# Nanobody mutations at the glycine-rich face of HslJ

The chemical problem at this site on the heat shock protein HslJ from Taibaiella is how to grip a surface with few side chains. Its strands are rich in glycine, so much of what a binder meets is flat backbone, bordered by arginine, lysine and a methionine-bearing loop. All structures and binding effects described here are computed, and none has been measured.

Target sequence: MRYLLVLSLFALASCSATRQTGKSADTAAKASLKGTVWTLSRIPGTEMEKTRKPVTILLSDTSARYGGYGGCNGYGGDYVLNGDSLKLGEVLATMMACKPGSHTENNFFKALRETNMYQISGDKLLLKNGNTTLAELTRSKKD

Starting nanobody: QVQLQESGGGLVQPGGSLRLSCAASGTLVGKNIMGWYRQAPGKERELVASIIYFGVLNYAESVEGRFTISRDNVKNTLYLQMNSLKPEDTAMYYCRDYNTGSWGQGTQVTVSS

In silico complex, binder last:
């Protein structure tokens, strides 16, 4: 009786209590980087003005292309993806003059150009340079 | 060689309609970011409408609801349907392929009574 109680606590509690085990269900719900429309939620250190439409990015799962709406202009480019390493390269944008005082598009395009890594947690995407978060995005509803 | 050739401009009364075409060669309208620009005398060239990757459409506020950008990938041709035309729509209209940086020669649209 004493011998069996010690074995049961060791086998199950230790494996289940790892530093990140409490997130196994959240990990299973994690969205895929490619094929998902992501909506910009935040650019750290900046204030975002309202835009006519949500600021978005989609990375194609059938080609190495990305694109979306930057807050004023439409845009696209080519990406390179290796594991957690992500490069978005040159941003090709249309040339509409943005409203005076708007900054979100320029800040977002800068974040895209500087991205070298990404991280996904559930419905949240972080675009990063090393350990620095450049932009936070949330999974959009599919349309 | 990339070539973009606009056509379909002309003189039209206010409230009228025109359809512009941009026939492309040496590039693929269906795979590239494409747009229509216009330039009125003495003004800067401005974006009118664009198709970016994945078929996402964008319009200048001044034309939204009146103009429609589209394409025919079989004919390799970009279109701009212009309805409810106003005198302020008078301009030279240009097609652009963003991936190649190419411009067409333009087609004149004149809206006058």

Numbering is sequential along each chain and follows no antibody scheme. In the starting model, the binder's CDR2 residues Ile52, Tyr53 and Phe54 cover the target's strands, while framework residues and CDR3 meet the target loop around Thr94. Each mutant is made from the baseline, the best design so far, and compared with it.

Mutant 1. For the I33V+Y53R variant, predicted affinity declines sharply. In the baseline, the binder's Ile33 in CDR1 rests on target Gly76, and its Tyr53 lies against target Arg65, Gly76 and Gly77. The mutant has no reliable pose, so its contacts cannot be read. Valine shortens the reach to the strand and arginine may be repelled by Arg65, but their effects cannot be separated. Neither is kept.

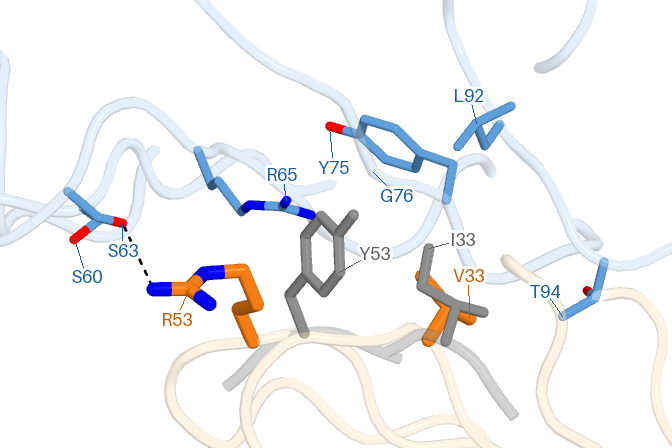
I33V+Y53R near target Arg65, Gly76 and Leu92, with old side chains in gray, new ones in orange and target residues in blue. Throughout, dashed lines are the polar contacts of just the one model drawn; the discussion ignores those that don't recur across predictions.

Mutant 2. With K31L+F54M, predicted binding worsens greatly. The binder's Lys31 in CDR1 normally hydrogen-bonds to target Arg65 through its backbone, and its Phe54 fills a patch formed by target Leu58, Ser60, Arg65, Tyr66 and Gly67. Leucine removes a charge and methionine trades a rigid ring for a flexible chain. Again the model finds no dependable placement, leaving the cause open, and the pair is dropped.

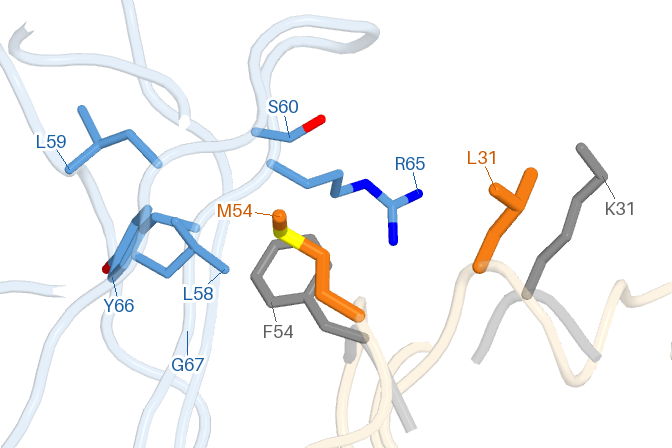
K31L+F54M beside target Leu58, Ser60, Arg65, Tyr66 and Gly67.

Mutant 3. Binding of the F54Y variant is modelled as a large loss relative to the baseline. The binder's new tyrosine still touches target Leu58 and Ser60 and hydrogen-bonds to the backbone of Ser60 and Arg65, but phenylalanine's packing against Arg65, Tyr66 and Gly67 is gone. Binder Glu61 also stops resting on target Arg52. The hydroxyl probably pulls the ring out of its seat, at a cost the hydrogen bonds do not repay. Phe54 stays.

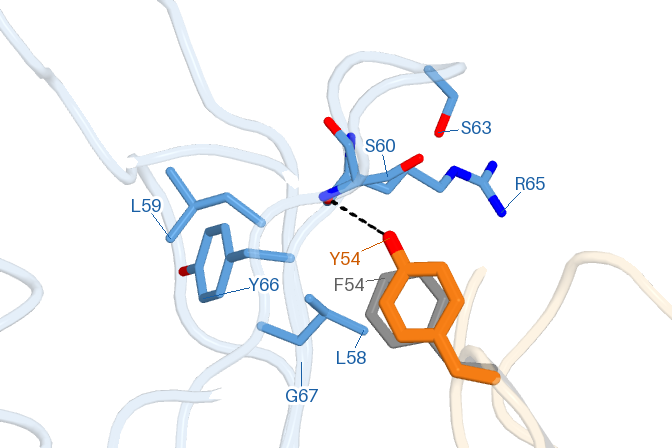
F54Y among target Leu58, Ser60, Arg65, Tyr66 and Gly67.

Mutant 4. Carrying K31Y+F54M, the binder is expected to bind about as before. Its Tyr31 keeps the backbone bond to target Arg65, and its Met54 covers the phenylalanine patch except for Gly67, which binder Ile52 now reaches. Binder Ile33 loses target Gly76, and binder Tyr98 loses target Ala93. Methionine can evidently serve at 54 in this setting. Only position 31 distinguishes this from mutant 2, and the contacts do not explain the gap. The baseline stands.

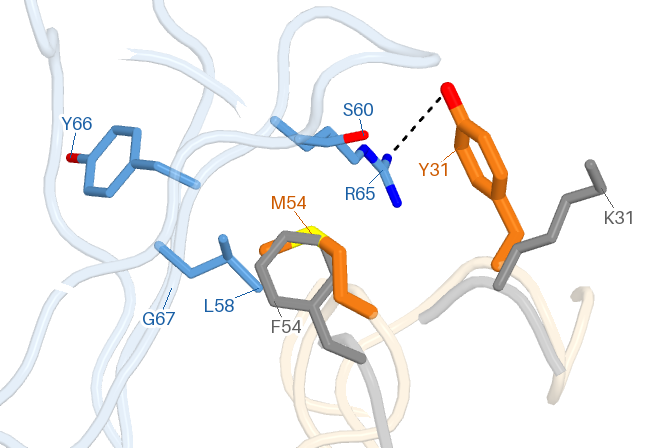
K31Y+F54M beside target Leu58, Ser60, Arg65 and Tyr66.

Mutant 5. F54W+Y98S pushes predicted binding upward. The binder's Trp54 occupies the same patch as phenylalanine. In CDR3, Tyr98 lay against target Ala93 and Thr94, which the small serine only grazes. Binder Ile33 gains target Leu92, binder Ile52 shifts from target Gly74 to Gly67, and binder Tyr53 shifts from target Gly77 to Tyr66. Either a larger ring on the strands or less bulk at the loop could be responsible. Both mutations enter the baseline.

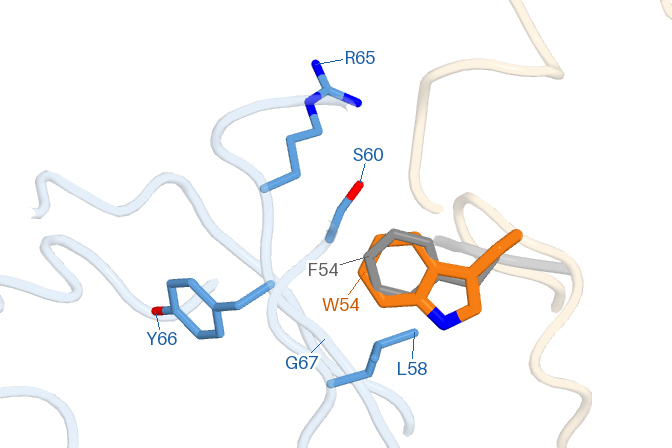
The F54W mutation of F54W+Y98S, with target Leu58, Ser60, Arg65, Tyr66 and Gly67.

Mutant 6. The binder takes W54F, and the computed outcome is an improvement. The restored phenylalanine touches the same target residues as tryptophan. Binder Ile52 and Tyr53 return to target Gly74 and Gly77, giving up Gly67 and Tyr66, and a backbone bond from binder Leu57 to target Lys53 disappears. The smaller ring seems to let its neighbours sit better. This new baseline differs from the start only by Y98S, so the serine accounts for the predicted gain over the start.

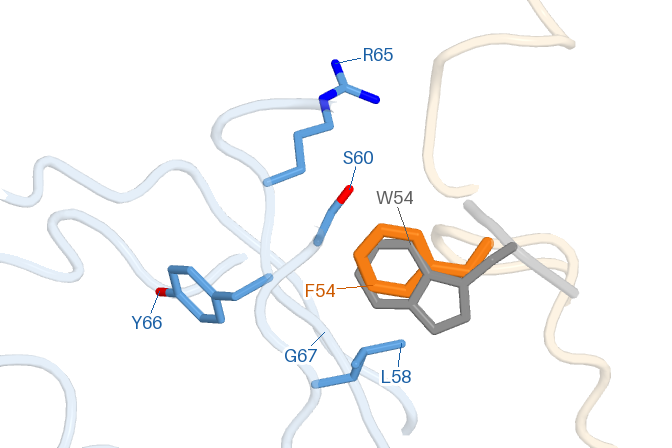
W54F against target Leu58, Ser60, Arg65, Tyr66 and Gly67.

Mutant 7. For the L57I variant, predicted affinity holds steady. Leucine and isoleucine at this CDR2 position of the binder both just brush target Lys53. Moving a branch in such a peripheral side chain probably matters little, and Leu57 is retained.

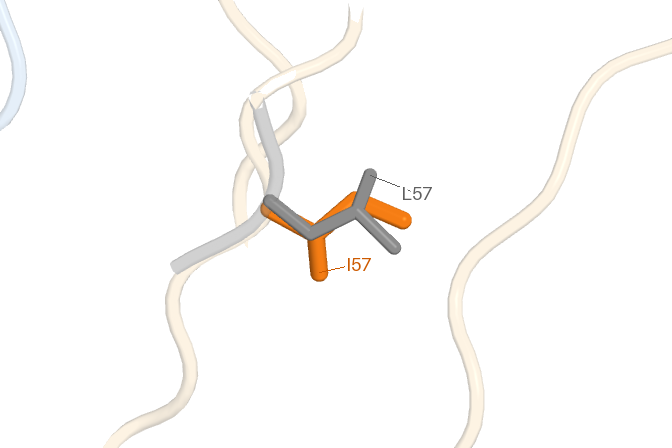
L57I, with no target residue close enough to be drawn.

Mutant 8. With Y53N+Y59D, modelled binding is much worse. The binder's Asn53 hydrogen-bonds to target Ser63 in place of tyrosine's contact with Arg65, Gly76 and Gly77. Binder Asp59 keeps the backbone bond to target Arg52 and adds salt bridges to Arg52 and Lys53. CDR2 rearranges: Ile52 cedes target Gly68 and Gly74 to Leu57, and Asn58 moves from target Lys53 to Tyr69. The charge pairs apparently cannot make up for the disturbed strand packing, though neither mutation is tested alone. Both are discarded.

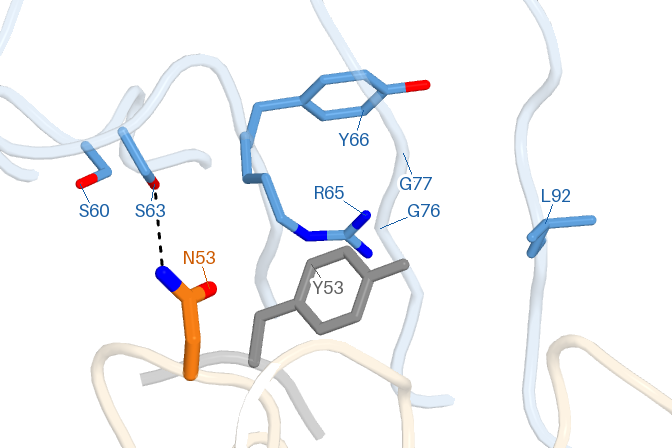
The Y53N mutation of Y53N+Y59D, with target Ser63, Arg65, Gly76 and Gly77.

Mutant 9. The Y53D+N58Y variant shows a predicted loss relative to the baseline. The binder's Asp53 forms a salt bridge with target Arg65 and a hydrogen bond with Ser63, but leaves Gly76 and Gly77. Binder Tyr58 trades asparagine's bond to target Lys53 for contact with Tyr69 and Met96. Binder Ile52 slides from target Gly68 and Gly74 to Arg65, and binder Glu64 loses its salt bridge with target Arg52. The new contacts seem to come at the price of the overall fit, and the pair is not kept.

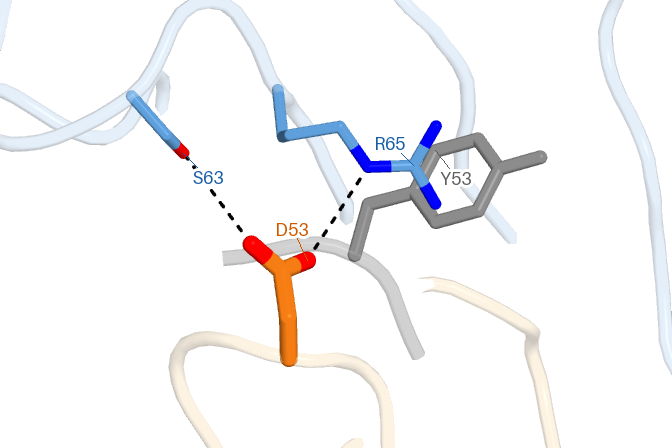
The Y53D mutation of Y53D+N58Y near target Ser63 and Arg65, with the old binder laid onto the new pose.

Mutant 10. Carrying I52F, the binder is expected to bind far less readily. Its isoleucine sat over target Gly68 and Gly74, whereas the ring leaves Gly68 and stretches across Gly74, Tyr75 and Thr94. Binder Asn58 also loses its bond to target Lys53. The gap above these glycines is probably too tight for phenylalanine, so Ile52 remains.

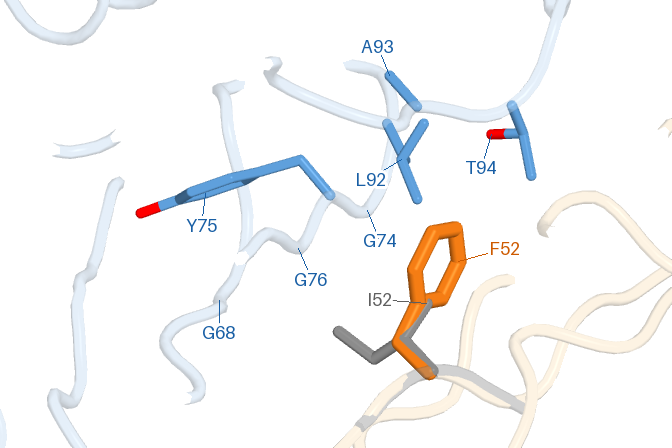
I52F with target Gly68, Gly74, Tyr75 and Thr94.

Mutant 11. Y53H pushes predicted binding downward. The binder's histidine still leans on target Arg65 and hydrogen-bonds to the Tyr66 backbone, but no longer covers Gly76 and Gly77. Binder Ile52 gains target Gly67, and binder Asn58 swaps target Lys53 for Tyr69 and the Cys72 backbone. As a lone mutation, this supports the idea that tyrosine's broad ring suits the flat glycine surface better than a smaller polar group. Tyr53 stays.

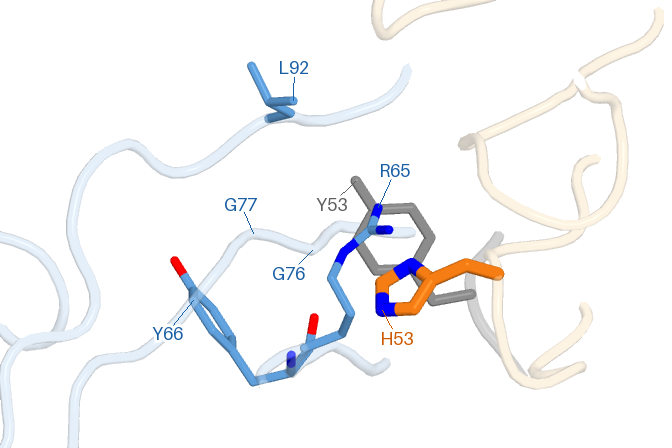
Y53H with target Arg65, Tyr66, Gly76 and Gly77.

Mutant 12. The binder takes S98L, and the computed outcome is a decline. Its leucine presses on target Ala93 and Thr94, which serine only skimmed. However, binder Ile33 loses target Leu92, and framework Tyr37 loses both its packing and its hydrogen bond with target Met95. Bulk at 98 likely keeps this target loop from settling against the binder, as the original tyrosine may also have done. Ser98 is retained.

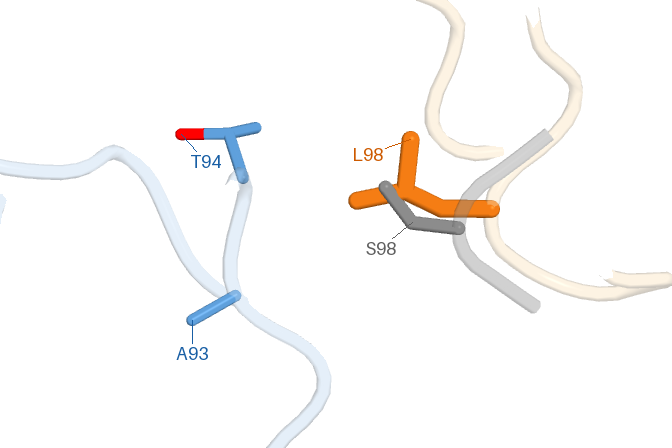
S98L beside target Ala93 and Thr94.

Mutant 13. For the R96K variant, predicted affinity is essentially level. Either side chain at this CDR3 position of the binder lies against target Met95, and binder Asn58 picks up a hydrogen bond to the target's Cys72 backbone. Both residues are long and positively charged, which presumably makes them interchangeable here. The baseline keeps Arg96.

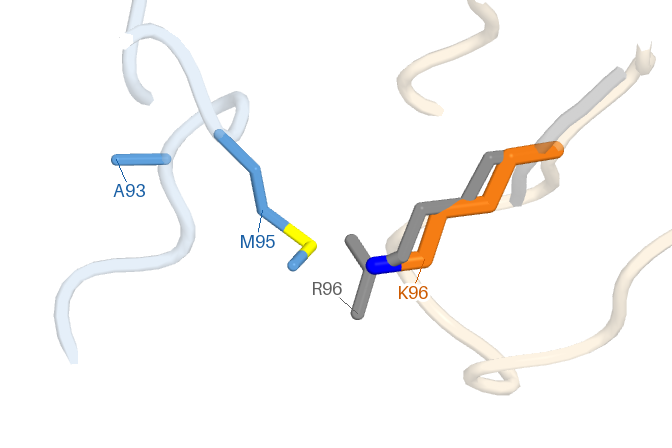
R96K near target Ala93 and Met95.

Mutant 14. With I52D, modelled binding holds. The binder's aspartate hardly reaches target Gly68 and leaves Gly74. Binder Phe54 loses target Arg65, and binder Asn58 exchanges its bond to target Lys53 for one to the Cys72 backbone. The contacts do not explain why this costs nothing, but alongside I52F it suggests that excess size matters more here than polarity. The mutation is not adopted.

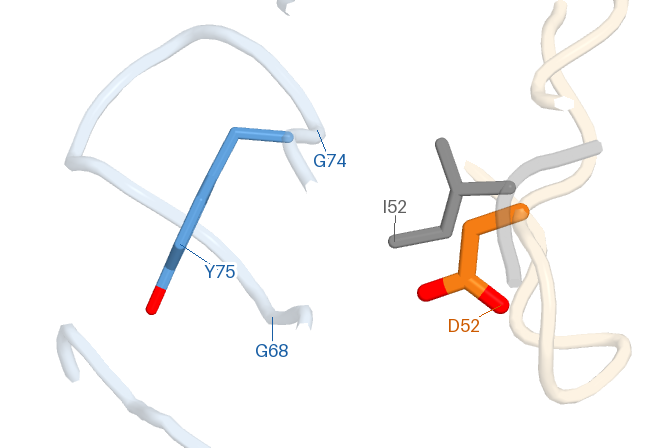
I52D with target Gly68, Gly74 and Tyr75.

Mutant 15. The S50T variant gives a predicted loss relative to the baseline. Serine at this CDR2 position of the binder is only marginally in contact with target Thr94, while threonine sits against it. Binder Asn58 again bonds to the target's Cys72 backbone. No lost contact accounts for the decline, although the extra methyl may crowd Thr94. Ser50 stays.

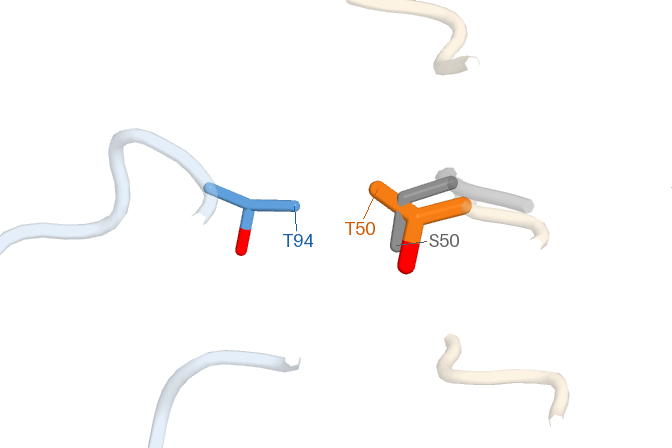
S50T beside target Thr94.

Mutant 16. Carrying S98G, the binder is expected to bind much as before. Its serine's light touch on target Leu92, Ala93 and Thr94 gives way to no lasting contact at all. This suggests that serine helps by leaving room, and that its hydroxyl contributes little. The baseline is unchanged.

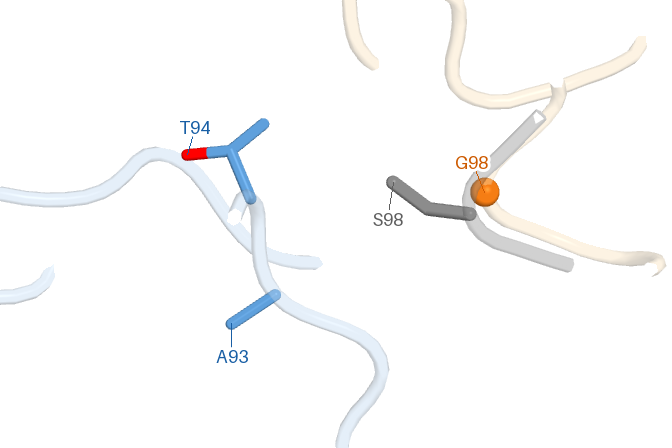
S98G near target Ala93 and Thr94.

Mutant 17. K31T+Y53D pushes predicted binding steeply downward. Where binder Lys31 made a backbone bond to target Arg65, Thr31 lies against Arg65, Gly76 and Gly77 and hydrogen-bonds to Gly77 and Asp78. Binder Asp53 gives up those glycines and forms a salt bridge with target Arg65. Binder Ile52 loses target Gly68 and Gly74, binder Phe54 loses Gly67, and binder Val56 moves onto Gly68. Threonine seems to take over tyrosine's place while CDR2 is displaced, though the two effects cannot be separated. Neither mutation is kept.

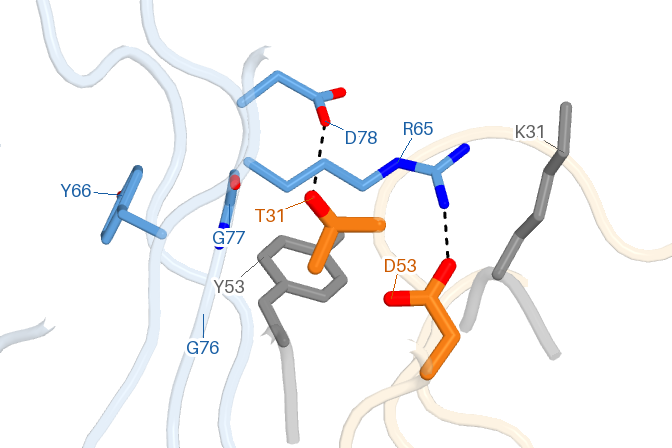
K31T+Y53D near target Arg65, Gly76, Gly77 and Asp78, with the old binder laid onto the new pose.

The best design overall is mutant 6, the starting nanobody with Y98S alone. It is predicted to bind far better than the start, and its interface is modelled with confidence.

Final nanobody: QVQLQESGGGLVQPGGSLRLSCAASGTLVGKNIMGWYRQAPGKERELVASIIYFGVLNYAESVEGRFTISRDNVKNTLYLQMNSLKPEDTAMYYCRDSNTGSWGQGTQVTVSS

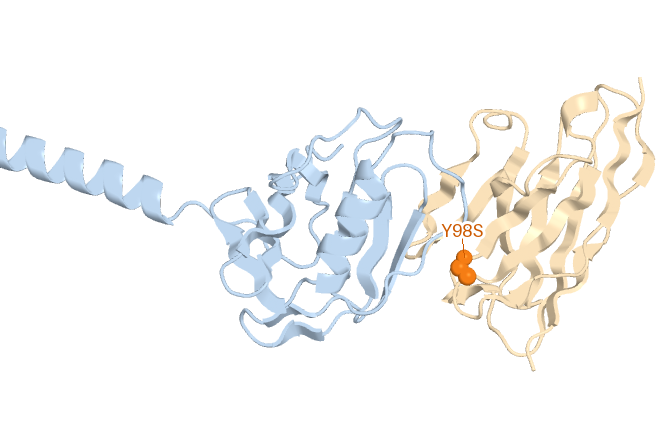
The whole final complex, with the target in pale blue, the binder in pale orange and the changed side chain, Ser98, as orange spheres.

On the target's strands, the predictions favor two well-seated aromatic rings from the binder: Tyr53 over target Arg65, Gly76 and Gly77, and Phe54 in the patch beside target Leu58. Every mutant lacking Tyr53 fares worse. At 54, tryptophan is inferior, methionine is tolerated alongside Tyr31, and tyrosine is very costly. Binder position 52 accepts isoleucine or aspartate but not phenylalanine.

At the target loop from Leu92 to Met96, the predictions favor leaving room, with serine or glycine at binder position 98 and serine at 50. Binder Ile33, Tyr37, Leu47 and Asn99, with arginine or lysine at 96, supply the contacts there. At the edges, the binder's Lys31 backbone meets target Arg65, its Asn58 meets target Lys53, and its Tyr59, Glu61 and Glu64 meet target Arg52. The models argue against adding bulk at binder positions 50, 52 and 98, and against trading ring packing on the strands for extra hydrogen bonds or salt bridges.